The starting design was a 126-residue nanobody set against a largely helical face of the putative RNase MJ0127 from Methanocaldococcus jannaschii. Every structure and binding outcome here was predicted by computation, not measured.

Target sequence: MPKKDVRAFLYDILENMKDIIDFTNDMTFDEFLKDKKTQKAVIRSLEVIGEAVKNLPEDFINKYPQVPWKGMARLRDKLIHHYFGINYEIIWDIVINKVPNDIKEIEEIIKDIEGEDENSI

Starting nanobody: EVQLVESGGGVVQPGGSLRLSCAASGFTLGNYAMYWYRQAAGIERELIASINTGGKGPYVKSVKGRFTISRDNSENTMYLQMNSLRAEDTGLYYCAKLRGDPWDLVFYPRDEAYYWGQGTLVTVSS

Computed backbone of the complex, before any changes:
């Protein structure tokens, strides 16, 4: 897979992570538990993230182990087959405690890749 | 071995204050998100507050403005300062830490997703 295709997937991942932050901004956990629309939007964003990760080459994933790529892909696979039994306490933990750091890591990866592309021309 | 030990529970009158502690061992508390849950008698436990690695975290509406979560990384201890206590705050209070990466835990039962302490009892009565 060319590096240009990898960046497209990384931008998709990043935008959906930022959407999750926007959807849940200023929300409490008990508000999240009652807000079915926000829950569905967050779940959909997590599905898109995991789908995009599944298109990343294995050697790329291995180069940047600081991002839990395989966990994201596994979550997507479970979400599309299991609409019941979602633990929204764990979804909330992902939103509050994981996504902000993963955004920073992916932004750094994109800068690293864009520097390589400038030098390969 | 991961261990969590809650303390500081007791009997208090409505309007009173308590400070709960969660002493952690087997891991560096400041490197992980941490949680406070409470459980009223015969009812499912509920998440009431969390604190992320940056020292901030959300509260449920029923405790927001009355409870404050904090931690002291030098003591490897998390705290819950509870002010303006009400009868409905009566229950067993647990601290918790996720057993692994939350990306793998979304379909785990609540009791299987966390390490739990034994809990500390808070009774608010006149």
């Amino acid at each position: 897979m060319p590096k240009k295709d990898v960046r497209a997937f990384l931008y998709d991942i990043l935008e959906n992570m930022k959407d999750i932050i926007d959807f849940t901004n200023d929300m409490t956990f008990d508000e999240f538990l009652k807000d079915k629309k926000t829950q569905k939007a967050v779940i959909r964003s997590l599905e898109v993230i995991g789908e995009a990760v599944k298109n990343l080459p294995e050697d790329f994933i291995n180069k940047y182990p600081q991002v839990p790529w395989k966990g994201m892909a596994r979550l997507r696979d479970k979400l599309i087959h299991h609409y019941f039994g979602i633990n929204y306490e764990i979804i909330w933990d992902i939103v509050i405690n994981k996504v902000p750091n993963d955004i920073k890591e992916i932004e750094e990866i994109i800068k690293d890749i864009e520097g390589e592309d400038e030098n390969s021309i | 071995e991961v261990q969590l030990v809650e303390s500081g529970g007791g009997v208090v009158q409505p309007g009173g204050s308590l400070r709960l502690s969660c002493a952690a061992s087997g891991f560096t508390l400041g490197n992980y998100a941490m949680y406070w849950y409470r459980q009223a008698a015969g009812i499912e436990r509920e998440l009431i507050a969390s604190i992320n690695t940056g020292g901030k975290g959300p509260y449920v509406k029923s405790v927001k403005g009355r409870f404050t979560i904090s931690r002291d990384n030098s003591e490897n201890t998390m705290y819950l300062q509870m002010n303006s206590l009400r009868a409905e705050d009566t229950g067993l209070y647990y601290c918790a830490k996720l057993r692994g990466d939350p990306w793998d835990l979304v379909f785990y039962p609540r009791d299987e997703a966390y390490y739990w302490g034994q809990g500390t009892l808070v009774t608010v009565s006149s």

Numbering runs sequentially along each chain, not by an antibody scheme. The binder's CDR3 loop laid Trp103, Val106 and Phe107 across a hydrophobic surface that included target Leu75, Leu79, Ile90 and Ile94. Around it, binder Asp104 and Arg110 formed salt bridges to target Arg74 and Glu89, binder Tyr35 hydrogen-bonded to target Asp93, and Pro58 in CDR2 rested on target Ile96. Each variant was built on and compared with the best design so far, the parent sequence.

Where Y35Q/N52H/P58L/D104L was made, predicted affinity was roughly preserved. Binder His52 gained hydrogen bonds to target Asn97 and the Ile96 backbone, but Gln35 lost the bond to Asp93 and Leu104 lost the salt bridge to Arg74. Gains and losses may have cancelled, and the parent sequence stayed.

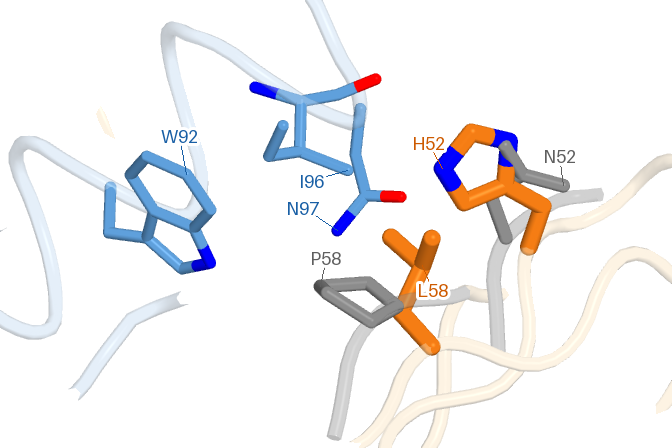
N52H and P58L near target Trp92, Ile96 and Asn97, with old side chains gray, new ones orange and target residues blue. The close-ups each come from a single predicted structure, whose polar contacts are dashed; some don't hold up in repeat predictions, and the text doesn't count them.

For Y35H/P102H/F107M/P109H, the computed verdict was a severely impaired binder. Binder Tyr35, Pro102 and Phe107 had lain against target residues including Asp93, Ile94 and Leu79. The variant could not be placed reliably, so no new contacts explained the loss.

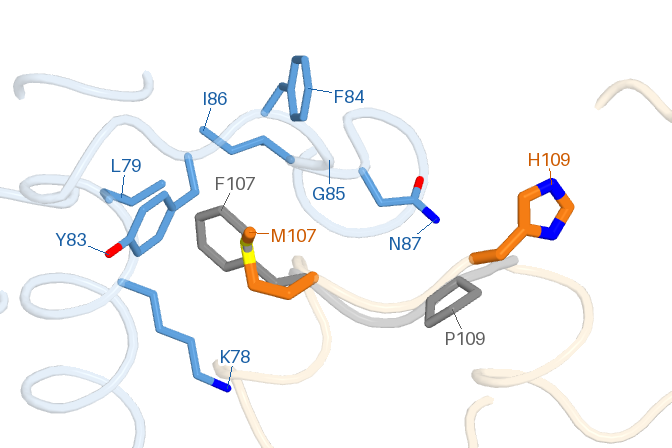
F107M and P109H near target Lys78, Leu79, Ile86 and Asn87.

Introduced into the parent sequence, D101V/Y114N produced a large loss in predicted binding. Binder Asp101 had only grazed target Pro68, while Tyr114 had leaned on target Ile90. Again no dependable binding geometry emerged, leaving the cause unclear.

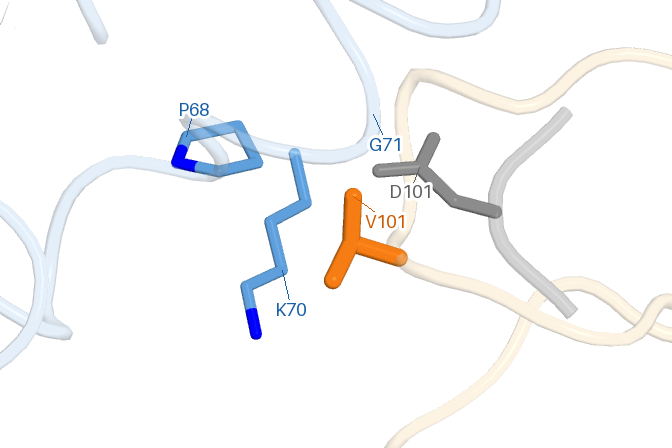
D101V near target Pro68, Lys70 and Gly71, with the old binder overlaid on the new pose.

W103Y/V106I/F107D/Y108L was modelled as a probable impairment. Binder Tyr103 added a hydrogen bond to target Asp102, and Ile106 reached target Lys78 and Leu79. Asp107 exchanged broad aromatic packing for a salt bridge to Lys78, while Leu108 kept its backbone bond to target Asn87. No single culprit could be identified, and the set was dropped.

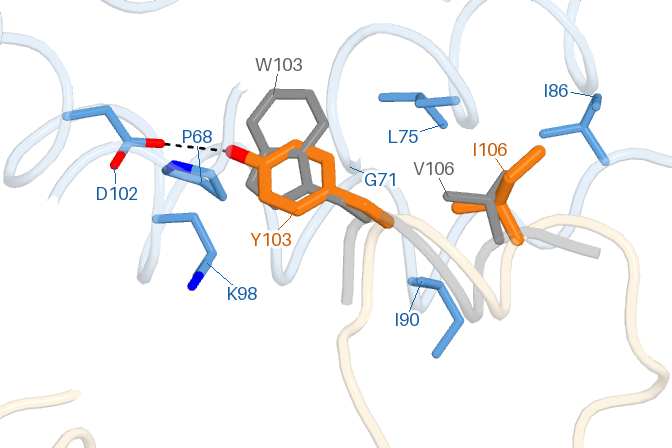
W103Y and V106I near target Pro68, Leu75, Ile90 and Asp102.

For the W103Y/Y114K variant, the interface was predicted to bind better. Binder Tyr103 lost tryptophan's reach to target Leu46 but kept the rest of that pocket, adding contact with Lys98 and a hydrogen bond to Asp102. Binder Lys114 gave up target Ile90 to pair with the oppositely charged Glu89. Either edit could have supplied the gain, and both entered the parent sequence.

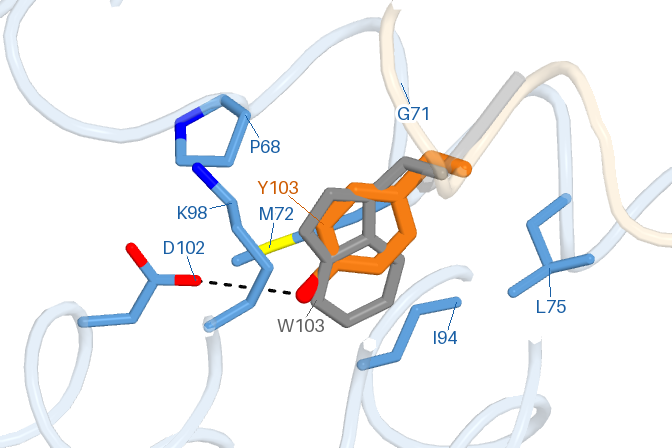
W103Y among target Met72, Leu75, Ile94, Lys98 and Asp102.

With Y35R/P102Y/P109S/K114Y, expected affinity fell. Binder Arg35 formed a salt bridge to target Asp93 and Tyr102 spread along the same helix, but binder positions 114 and 61 lost their salt bridges to target Glu89 and Glu31. The new contacts apparently did not compensate, and none of the edits was kept.

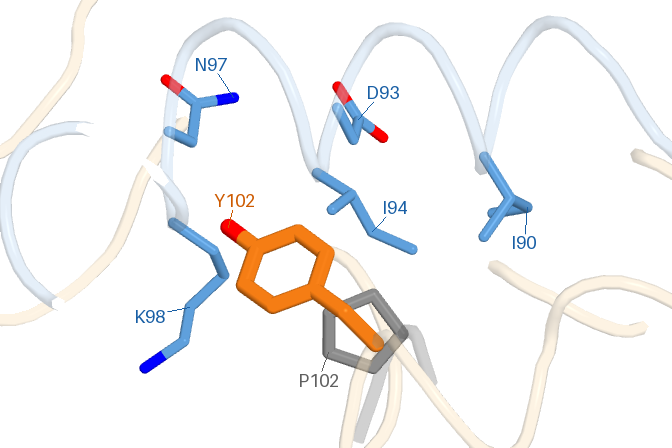
P102Y beside target Asp93, Ile94, Asn97 and Lys98.

The prediction for V106I/F107D was a roughly equivalent binder. Binder Ile106 kept its backbone bond to target Asn87 and extended to Lys78. Asp107 paired with that lysine, perhaps repaying the packing lost with the phenylalanine ring. The parent sequence was unchanged.

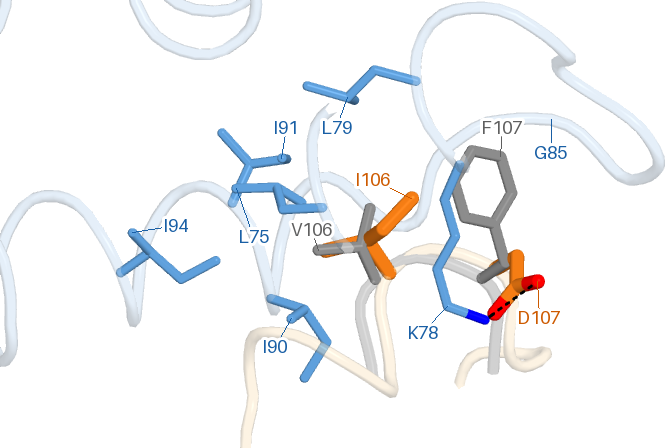
V106I and F107D near target Leu75, Lys78, Leu79 and Ile90.

Added to the parent sequence, G55D/P58Y/Y103F/F107D produced a gain in predicted binding. Binder Phe103 occupied the same pocket without the bond to target Asp102, suggesting that the ring mattered more than the hydroxyl. Tyr58 offered target Ile96 a broad aromatic face, Asp107 paired with target Lys78, and Asp55 made no lasting contact. Binder Asp101 also gained a salt bridge to target Arg74. All four edits were carried forward, their separate contributions unresolved.

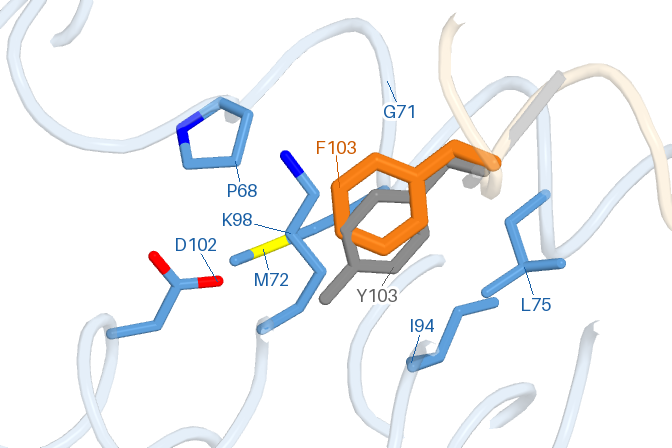
Y103F among target Met72, Leu75, Ile94 and Asp102.

A113L/K114Y came out as a slight computed improvement. Binder Ala113 had touched only target Ile90, whereas the longer leucine also reached Asn87 and Glu89. That packing may have just outweighed the loss of bonds to Glu89 from binder Lys114 and Tyr37. Both edits joined the parent sequence.

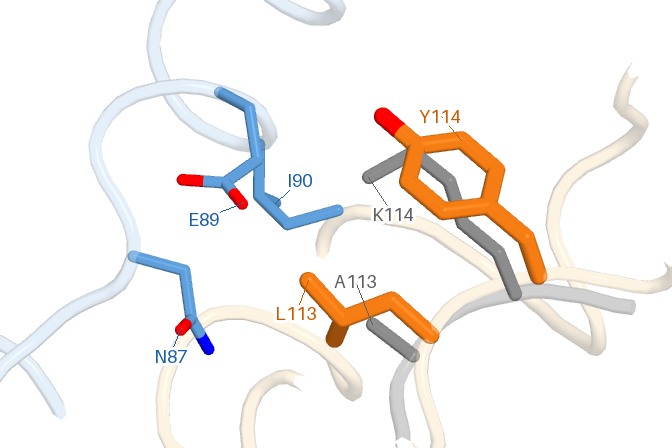
A113L and K114Y beside target Asn87, Glu89 and Ile90.

Where Y58E/V106Y was made, predicted affinity dropped steeply. Binder Glu58 left target Ile96, and Tyr106 lost valine's contacts with target Ile86, Ile90 and Ile91, along with the backbone-to-backbone bond to Asn87. A charge plausibly suited the first hydrophobic site poorly, and a bulky ring may not have fitted the second.

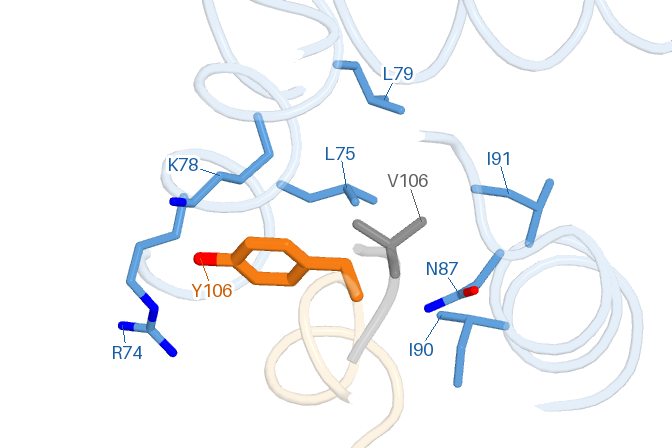
V106Y near target Arg74, Leu75, Lys78, Asn87 and Ile90.

For the F103Y/Y108L variant, the modelled interface bound slightly worse. Binder Tyr103 regained the hydrogen bond to target Asp102, and Leu108 retained the backbone bond to target Asn87. The contacts did not explain the dip, although a hydrogen bond need not help when its partners must first shed water.

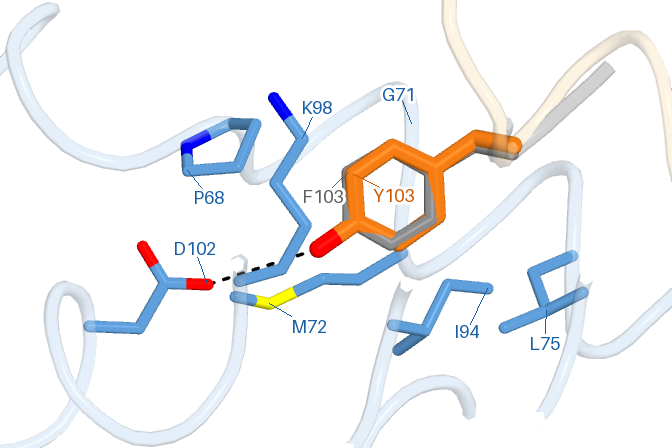
F103Y among target Pro68, Leu75, Lys98 and Asp102.

The computed verdict on N52L/Y58F/Y59F/V106E was a greatly impaired binder. Binder Leu52 could not make asparagine's bond to the target Ile96 backbone, while the two phenylalanines changed little. Glu106 put a carboxylate among target Leu75, Leu79 and Ile86 and lost Ile90 and Ile91. Burying that charge was a likely cost, though it was not tested alone.

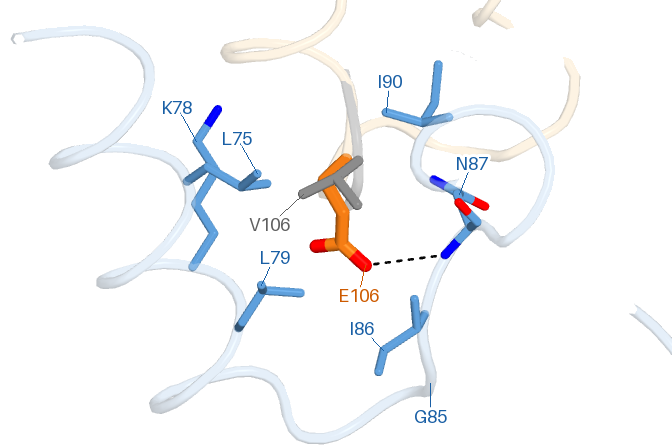
V106E near target Leu75, Leu79, Ile86 and Asn87.

In the parent sequence, L29I/Y58P/D107L/Y108D produced a large loss in expected binding. Binder Leu107 touched target Lys78, His82 and Ile86 but could not form a salt bridge, and Pro58 replaced the aromatic ring at target Ile96. Asp108 kept its backbone bond, and Ile29 stayed off the interface. Binder Thr53 also lost its bonds to target Asn97, so both CDR2 and CDR3 may have loosened.

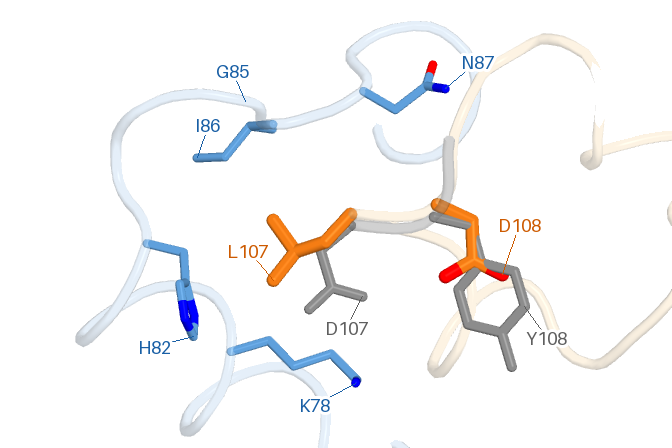
D107L and Y108D near target Lys78, His82, Ile86 and Asn87.

Y58V/D107L was predicted to be a major impairment. Binder Val58 met target Trp92 instead of Ile96, Leu107 forfeited the salt bridge, and Thr53 again let go of target Asn97. This variant and the previous one both removed Tyr58 and Asp107, suggesting that at least one of them mattered considerably.

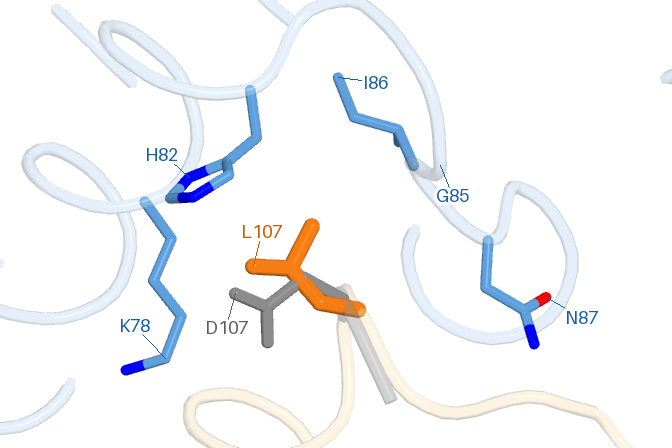
D107L near target Lys78, His82 and Ile86.

The best design overall was therefore the parent sequence left by A113L/K114Y. It differed from the start by G55D/P58Y/W103F/F107D/A113L and was predicted to bind far better.

Final nanobody: EVQLVESGGGVVQPGGSLRLSCAASGFTLGNYAMYWYRQAAGIERELIASINTGDKGYYVKSVKGRFTISRDNSENTMYLQMNSLRAEDTGLYYCAKLRGDPFDLVDYPRDELYYWGQGTLVTVSS

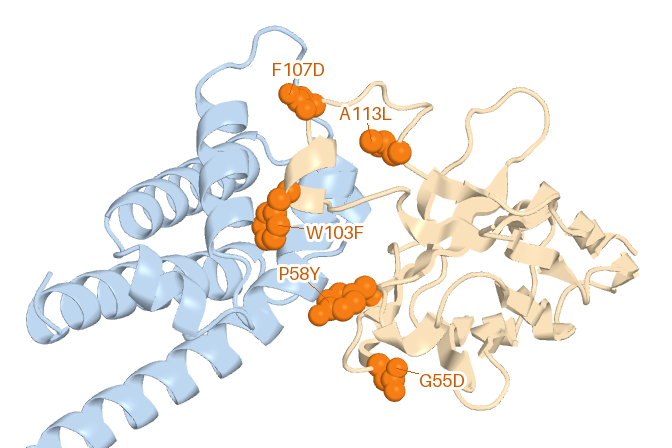
The final complex, with the target pale blue, the binder pale orange and side chains that differ from the start as orange spheres.

Taken together, the predictions favored a hydrophobic CDR3 center edged with complementary charges. The center called for an aromatic ring at binder position 103, phenylalanine being enough, against target Met72, Leu75 and Ile94. It also called for valine or isoleucine at 106, backbone-bonded to target Asn87. At the edge, binder Asp101 and Asp104 met target Arg74, Asp107 met Lys78, and Arg110 met Glu89, although phenylalanine also served at 107. Binder Tyr58 on target Ile96, Leu113 on Ile90, Tyr35 at Asp93, and polar Asn52 and Thr53 near Asn97 completed the favored surface.

The predictions disfavored variants with a charge or bulky ring at binder position 106, and those that lost Tyr58 while putting leucine at 107. No variant that replaced Tyr35 or Tyr108 improved. Because edits always came in groups, each of these single-position preferences remained an inference.